A proline on an exposed strand is the landmark of this site on the negative regulator GrlR from Pseudomonas. In the starting model, three aromatic side chains of a 116-residue nanobody gathered around it. Every structure and effect described here came from computation, and none was tested at the bench.

Target (possibly one domain of the protein): MKDGLYAVNFKSSSQDFGSGVLSVKNGSVNGGDHGYFYQGQIVKNESKLSGTIQIKQWNRSVPSVFGPIPQFDLPLAGQFEGDNFELQGSIAGQTIKIVGRYLAELV

Starting nanobody, numbered sequentially rather than by an antibody scheme: QVQLVESGGGLVQPRGSLRLSCAASGFTVSKFQVSWYRQAPGKEREMVSTIFVDDDTTNYSDSVKGRFTISRDNAKNTVYLHMNSLKPEDTAVYYCNAFDYKRNPWGQGTQVTVSS

This is the structural model for those sequences.
Amino acid sequence: MKDGLYAVNFKSSSQDFGSGVLSVKNGSVNGGDHGYFYQGQIVKNESKLSGTIQIKQWNRSVPSVFGPIPQFDLPLAGQFEGDNFELQGSIAGQTIKIVGRYLAELV
Amino acid sequence: QVQLVESGGGLVQPRGSLRLSCAASGFTVSKFQVSWYRQAPGKEREMVSTIFVDDDTTNYSDSVKGRFTISRDNAKNTVYLHMNSLKPEDTAVYYCNAFDYKRNPWGQGTQVTVSS
């Protein structure tokens, strides 16, 4: 998982939670979409990824799509291959998949 | 049913060592990725270490790399976190979590306190 900007999409088996942008620098991740921002750490070993992101609602005009909680920690594990990554976790018994695609270098 | 029980926490002096245990019941722990997490007062829960299924690949956060070691004992259905060179900054409640996308249980945790 190289440093850079990534397009990310959040999905479960029952719904598509939308898309956002995530920056990655030395395992530190920060990003957001029109309703939420994300902050956390993702650690890599070869192709394996694990860590936690915190998800917080910043735009109260957007209904909460992760249940009644405006913020929560999401434990994540997965892998990257080439310029793409896939991470998985769960909240409230639902599996959440996060797919990332490399966009650009950080400035 | 599916349960993870953390134990082995306590009060320890700086530069001391401690071993935490994550005992699984209701499932075979070696079939799942297992992570240790910690949460200090007023802070977010953070990943400390992960042991992956299949090849026992391990991940560590930068804050613990070189000091902590995660391991698994399949005969005891238990994952361990061996903590060495402990610092006051390691004070937190420690949790283990198994990555089953439908069963991602959290336990009560075990308190680790490193005196200053």

The proline is the target's Pro75, and the nanobody's aromatics were Tyr37, Phe99 and Trp106. CDR2 lay along the target's Val43 to Ser50 stretch, while CDR3 reached Gln88, Ser90 and Thr95. Each variant was made from the best design so far, called the parent, and compared with it. All substitutions are in the nanobody.

The first variant was Gln33→Asp + Thr57→Asp. Gln33, in CDR1, had grazed the target's Ala77, and Thr57, in CDR2, had rested against its Asn45 and Lys48. The modelled interaction got weaker. The complex had no reliable arrangement, so new contacts could not be read. A carboxylate beside alanine may be costly to desolvate, but either aspartate could have been responsible.

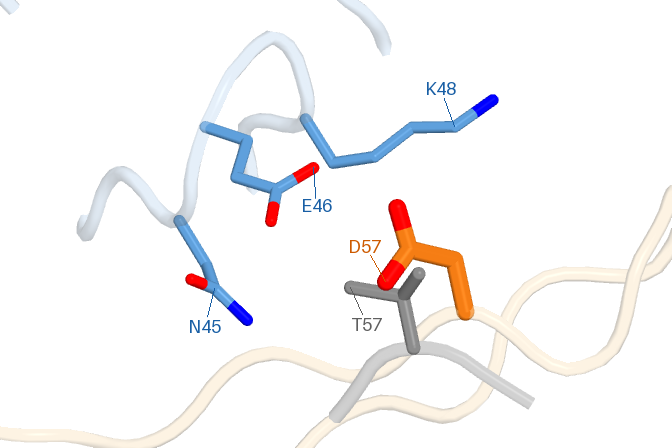
Thr57→Asp beside the target's Asn45, Glu46 and Lys48, with the old side chain gray, the new one orange and target residues blue. These views use one predicted model apiece and draw its polar contacts as dashes; only those that persist from model to model count as bonds in the text.

Next came Phe52→Arg + Tyr101→Phe. Phe52, in CDR2, had leaned on the target's Lys48, while Tyr101, in CDR3, had hydrogen bonded to Gln88 and touched Thr95. This pair weakened the modelled interaction and left the docking uncertain. Arginine would put a positive charge beside a lysine, and phenylalanine lacks tyrosine's hydroxyl, so both were plausible causes.

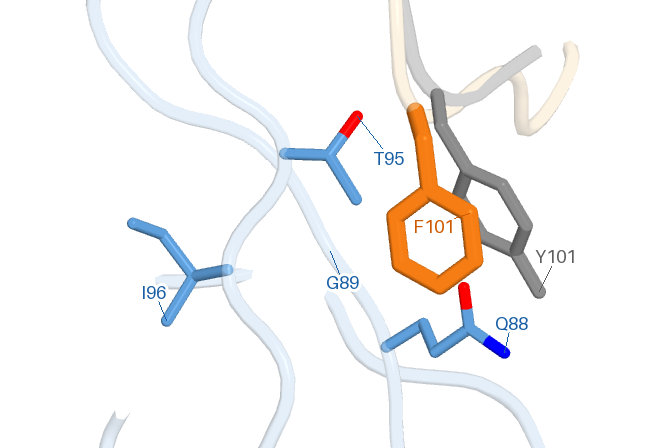
Tyr101→Phe laid onto the earlier pose, near the target's Gln88, Gly89, Thr95 and Ile96.

Thr57→Gly removed the side chain that met the target's Asn45 and Lys48. The modelled interaction came out weaker, with no dependable placement. Lost contact or a more flexible CDR2 might explain it.

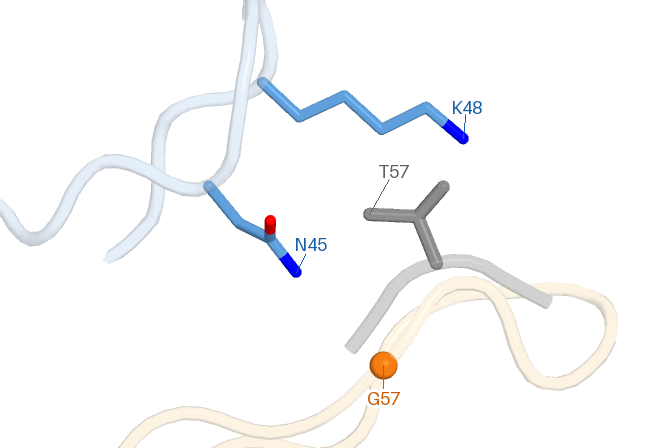
Thr57→Gly with the target's Asn45 and Lys48.

Asn59→Met replaced a CDR2 residue that touched the target's Val43 and hydrogen bonded to both its backbone and Ser50. The result was a weaker modelled interaction and an unresolved binding mode. Methionine cannot reproduce an amide's hydrogen bonding, which probably mattered more than any added hydrophobic surface.

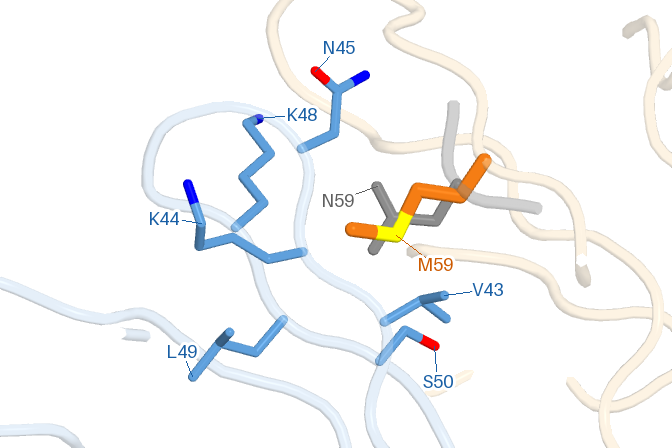
Asn59→Met along the target's Val43, Lys44, Asn45, Lys48, Leu49 and Ser50.

Thr57→Gly + Phe99→Ile combined the same CDR2 truncation with a change in CDR3, where Phe99 had covered the target's Pro75, Leu76 and Ala77. The modelled interaction became much stronger, and this variant became the parent. Gly57 made no consistent contact, while Ile99 covered the same patch as the ring had. The nanobody's Gln33 now settled against Ala77, and its Tyr37 against the target's Thr52.

Since Gly57 alone had been unfavorable, the comparison pointed to Ile99, at least in this background. A more compact hydrophobic side chain may have let the surfaces sit closer. The pose also shifted at the edges: the nanobody's Tyr101 now engaged the target's Ser90 through its backbone.

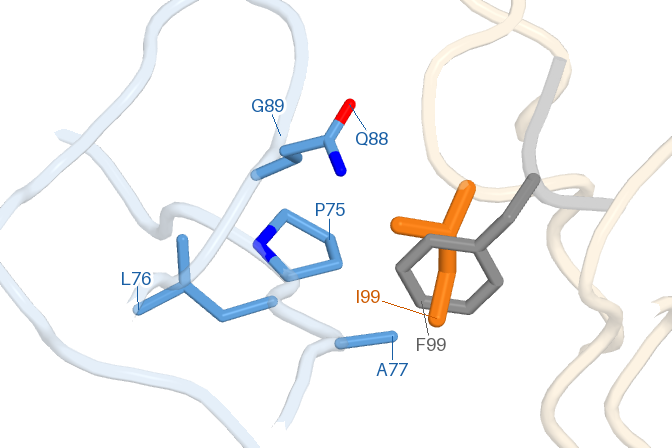
Phe99→Ile with the target's Pro75, Leu76, Ala77, Gln88 and Gly89.

Phe52→Leu + Tyr101→Asn altered that tyrosine and a ring that now lay across the target's Lys48, Leu49 and Ser50. The modelled interaction weakened sharply, and no trustworthy complex emerged. Leucine may be a poor stand-in for a flat ring on this strand, though the asparagine's share could not be separated.

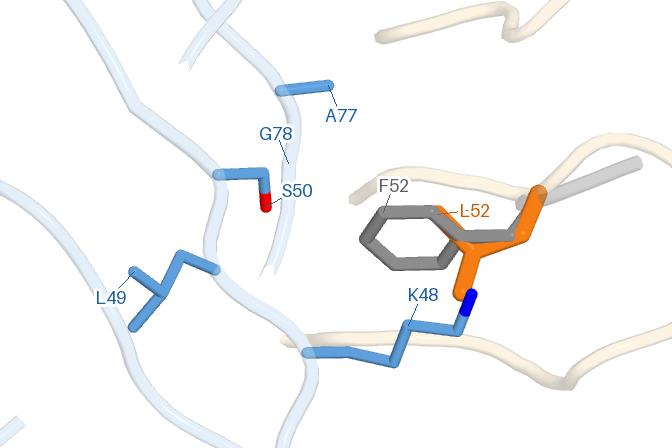
Phe52→Leu laid onto the earlier pose, with the target's Lys48, Leu49, Ser50, Ala77 and Gly78.

Thr50→Ser + Asp55→Asn made two conservative changes in CDR2. The nanobody's Thr50 had nestled against the target's Ser50 and hydrogen bonded to it, while Asp55 had only brushed Lys48. The modelled interaction was far weaker, and the nanobody's position became unclear. Serine keeps the hydroxyl but loses a methyl group, and asparagine loses the charge that complements lysine. Either loss could have counted.

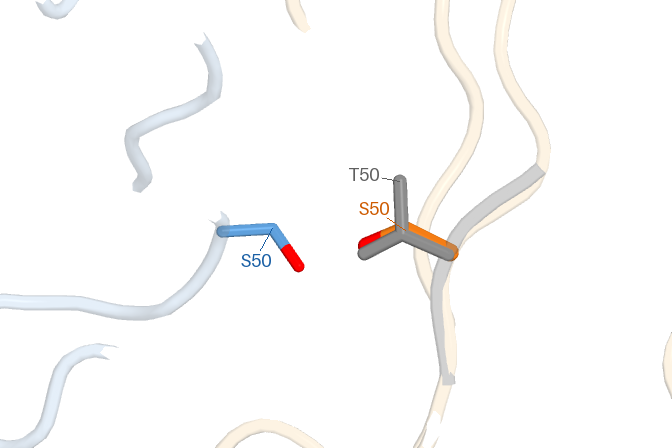
The nanobody's Thr50→Ser laid onto the earlier pose, opposite the target's Ser50.

In Phe52→Ile + Asp54→Asn, the residues replaced were the ring over the target's Lys48 to Ser50 and an aspartate at the fringe of Lys48. A much weaker modelled interaction followed, without a credible pose. This variant also removed an aromatic face and a negative charge together, so the cause stayed ambiguous.

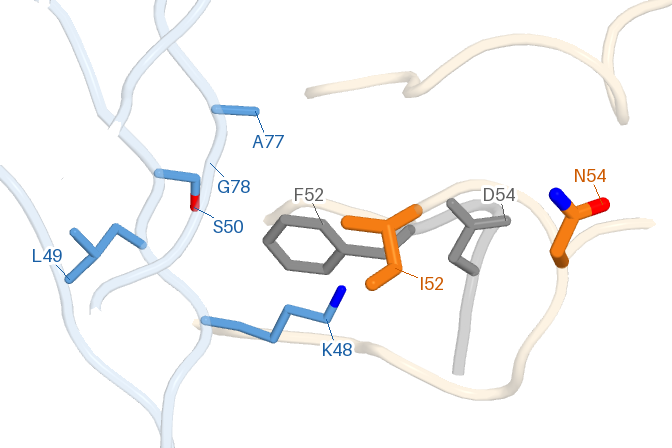
Phe52→Ile + Asp54→Asn laid onto the earlier pose, with the target's Lys48, Leu49, Ser50, Ala77 and Gly78.

Asp100→Ser changed a CDR3 residue that had only skimmed the target's Gln88, Gly89, Ser90 and Thr95. The modelled interaction got stronger, and the serine was carried forward. Ser100 fitted against Gln88 and Gly89 and formed a backbone hydrogen bond with Thr95. A small, neutral side chain probably let the loop approach this uncharged surface without burying a carboxylate.

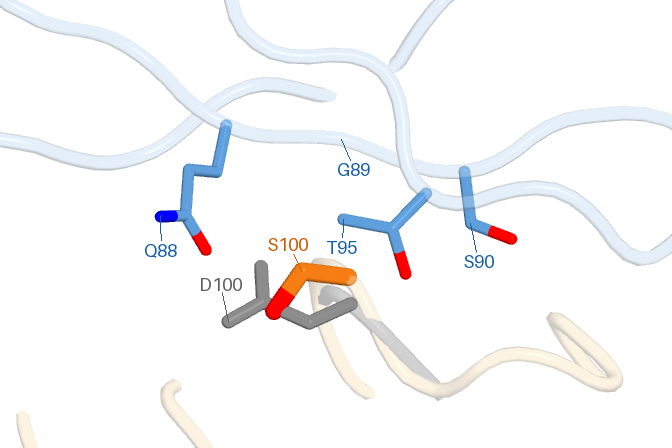
Asp100→Ser with the target's Gln88, Gly89, Ser90 and Thr95.

Ser100→Val then replaced that serine, seated against the target's Gln88 and Gly89. It made the modelled interaction much weaker, with no well-defined complex. Valine branches right beside the backbone and has no hydroxyl, so it may have crowded a close approach or changed the loop's preferred shape.

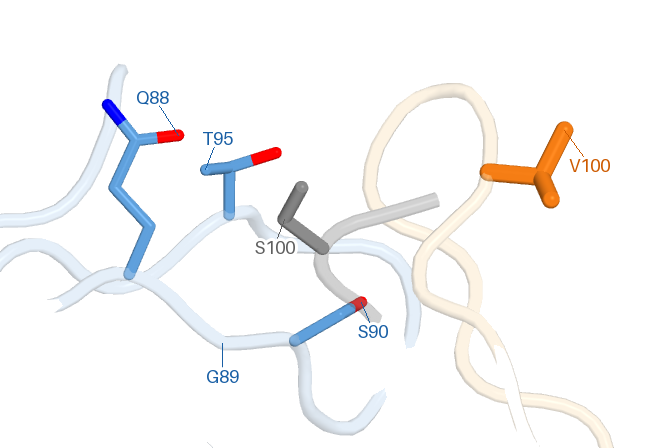
Ser100→Val laid onto the earlier pose, with the target's Gln88, Gly89, Ser90 and Thr95.

Tyr101→Phe was tried alone, at a residue whose backbone hydrogen bonded to the target's Ser90. The modelled interaction was essentially unchanged, and the parent was kept. Phe101 made the same bond, suggesting that the hydroxyl was dispensable in this pose. That need not have held in the starting pose, where the tyrosine engaged Gln88.

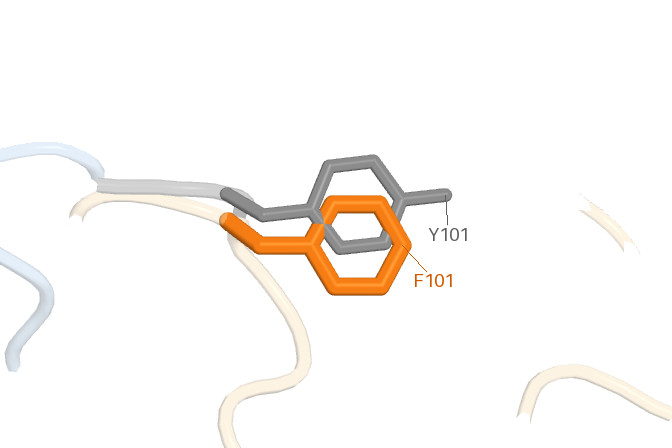
Tyr101→Phe, with no target residue near enough to be drawn.

Val53→Ala + Tyr101→Glu paired a CDR2 residue that had no persistent target contact with the same backbone partner of Ser90. The modelled interaction strengthened, making this the new parent. Ala53 still made no steady contact, and Glu101 kept the backbone bond. Elsewhere, the nanobody's Asp55 gained a salt bridge with the target's Lys48, while its Lys102 lost a backbone bond to Ser90. The effect may have been indirect, through loop positioning, and could not be assigned to either substitution.

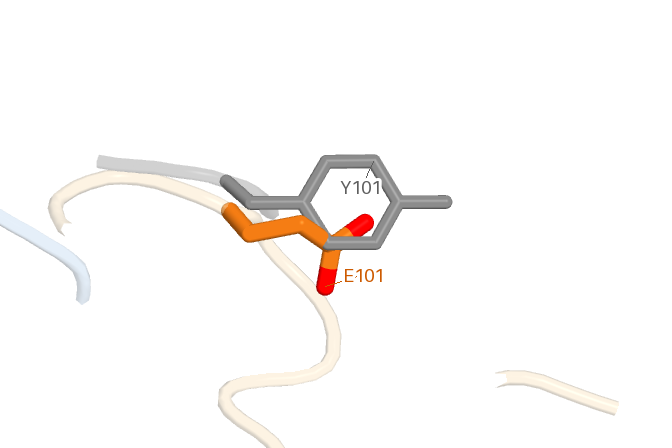
Tyr101→Glu, with no target residue within drawing range.

Thr50→Glu + Phe52→Val changed the hydrogen-bond partner of the target's Ser50 and the ring against its Lys48 and Leu49. The modelled interaction became far weaker, and the docking could not be trusted. Glutamate would bring length and charge into a snug polar contact, while valine would cover less of the strand than phenylalanine.

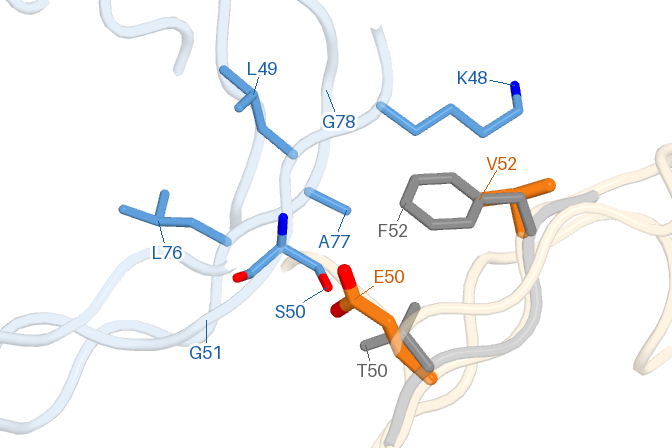
Thr50→Glu + Phe52→Val laid onto the earlier pose, with the target's Lys48 to Gly51 and Leu76 to Gly78.

Asp55→Gly + Ser100→Asp involved the salt-bridge partner of the target's Lys48 and the serine against Gln88 and Gly89. Together they weakened the modelled interaction. Gly55 made no lasting contact. Asp100 hydrogen bonded to Gln88 but gave up serine's close fit and the bond with Thr95, while the nanobody's Asn104 gained a bond to the backbone of Ser90. The new bonds apparently did not repay the losses.

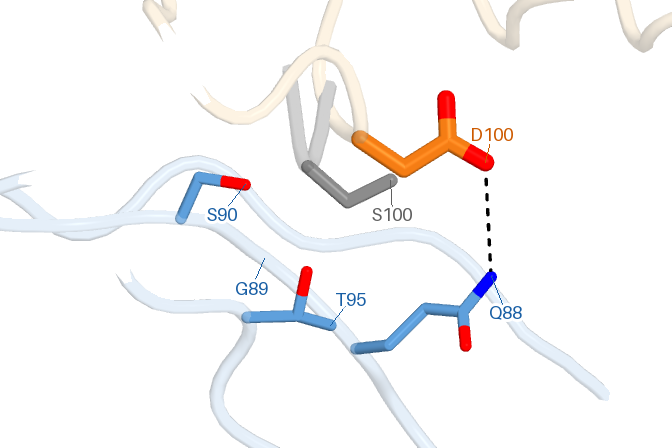
Ser100→Asp with the target's Gln88, Gly89, Ser90 and Thr95.

Asn104→Lys changed a CDR3 residue that only just reached the target's Ser90. The modelled interaction ended up much weaker. Lys104 found no stable partner, Ser100 lost touch with the target's Gly89, and Glu101 lost its bond to Ser90. In CDR2, Asp56 replaced Asp55 as the partner of Lys48, and Asn59 gained a bond to the target's Asn45 backbone. Such scattered changes suggested a shifted nanobody, though the contacts did not reveal why lysine would cause that.

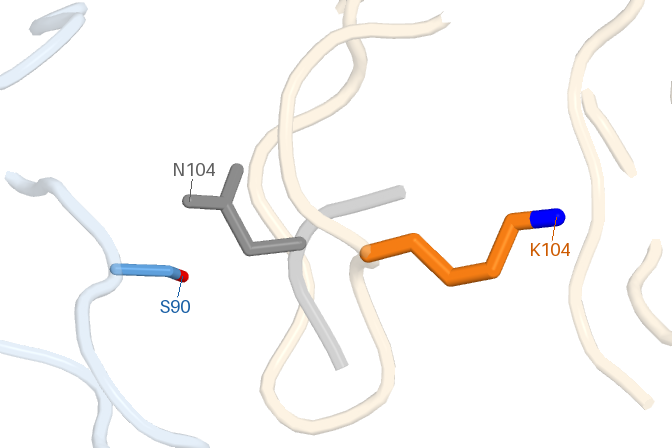
Asn104→Lys near the target's Ser90.

Gly57→Ile + Ser100→Ile enlarged a residue that grazed the target's Lys48 and the one seated against Gln88 and Gly89. The modelled interaction weakened greatly. Ile57 reached the target's Asn45, Glu46 and Lys48, and the nanobody's Phe52 and Asn59 picked up contacts nearby. However, Ile100 kept none of serine's contacts and made only a backbone bond with Ser90. The Asp55 salt bridge and Glu101's bond also disappeared. Bulk at either position may have displaced the loops, and the extra CDR2 contacts did not compensate.

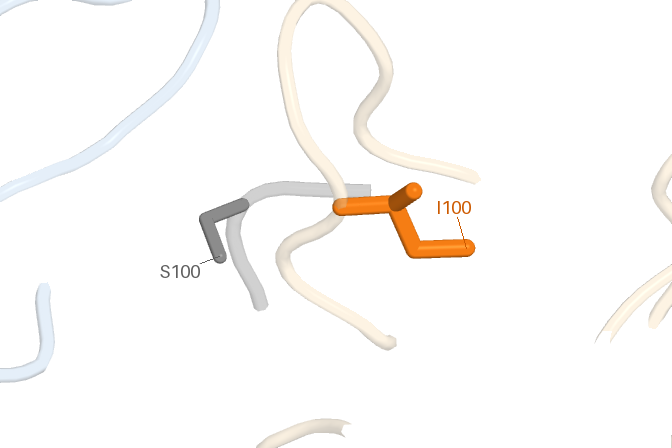
Ser100→Ile with the old binder laid onto the new pose and no target residue near enough to be drawn.

Gly57→Gln + Ile99→Tyr changed the glycine near the target's Lys48 and the isoleucine over Pro75 to Ala77. The modelled interaction got much weaker, with no convincing placement. Tyrosine restored a large ring where isoleucine had been favored over phenylalanine, which may explain the loss, although glutamine could have contributed.

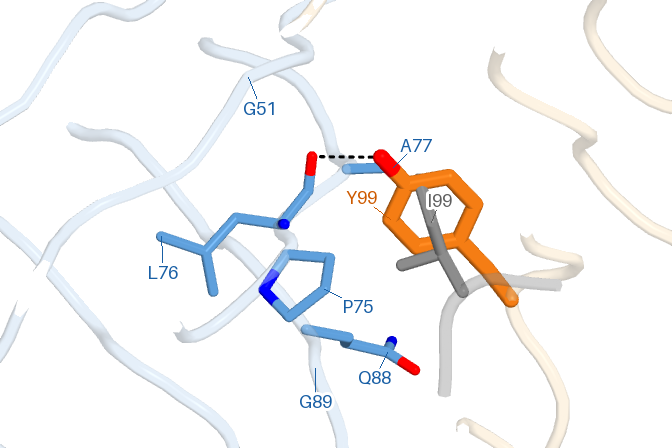
Ile99→Tyr with the target's Gly51, Pro75, Leu76, Ala77, Gln88 and Gly89.

The best design overall was therefore Val53→Ala + Thr57→Gly + Phe99→Ile + Asp100→Ser + Tyr101→Glu. Its modelled interaction was much stronger than the starting nanobody's, and its interface was predicted with confidence.

Final nanobody: QVQLVESGGGLVQPRGSLRLSCAASGFTVSKFQVSWYRQAPGKEREMVSTIFADDDGTNYSDSVKGRFTISRDNAKNTVYLHMNSLKPEDTAVYYCNAISEKRNPWGQGTQVTVSS

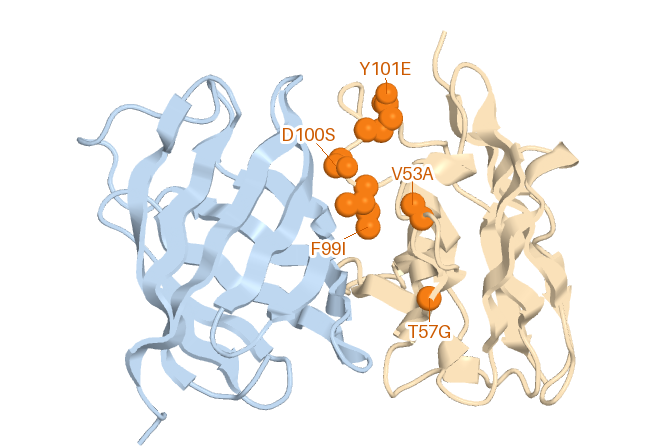
The final complex, with the target pale blue, the nanobody pale orange and the side chains that differ from the start as orange spheres.

On the target's Pro75 to Ala77 patch, the predictions favored a compact hydrophobic residue, isoleucine, at nanobody position 99, with framework Tyr37 and Trp106 flanking the proline. Against the target's Gln88 and Gly89, they favored small, neutral serine at position 100 over charged or branched residues. Position 101 bonded through its backbone and accepted tyrosine, phenylalanine or glutamate.

Along the target's Val43 to Ser50 stretch, the predictions favored keeping the nanobody's hydrogen-bonding Thr50 and Asn59, aromatic Phe52, and acidic Asp55 facing Lys48. Of these, only Asn59 was changed alone, so the case for the others was less direct. Gly57 and Ala53 were carried along without evidence of a benefit of their own. The predictions argued against large rings at 99, bulk or negative charge at 100, methionine at 59 and lysine at 104.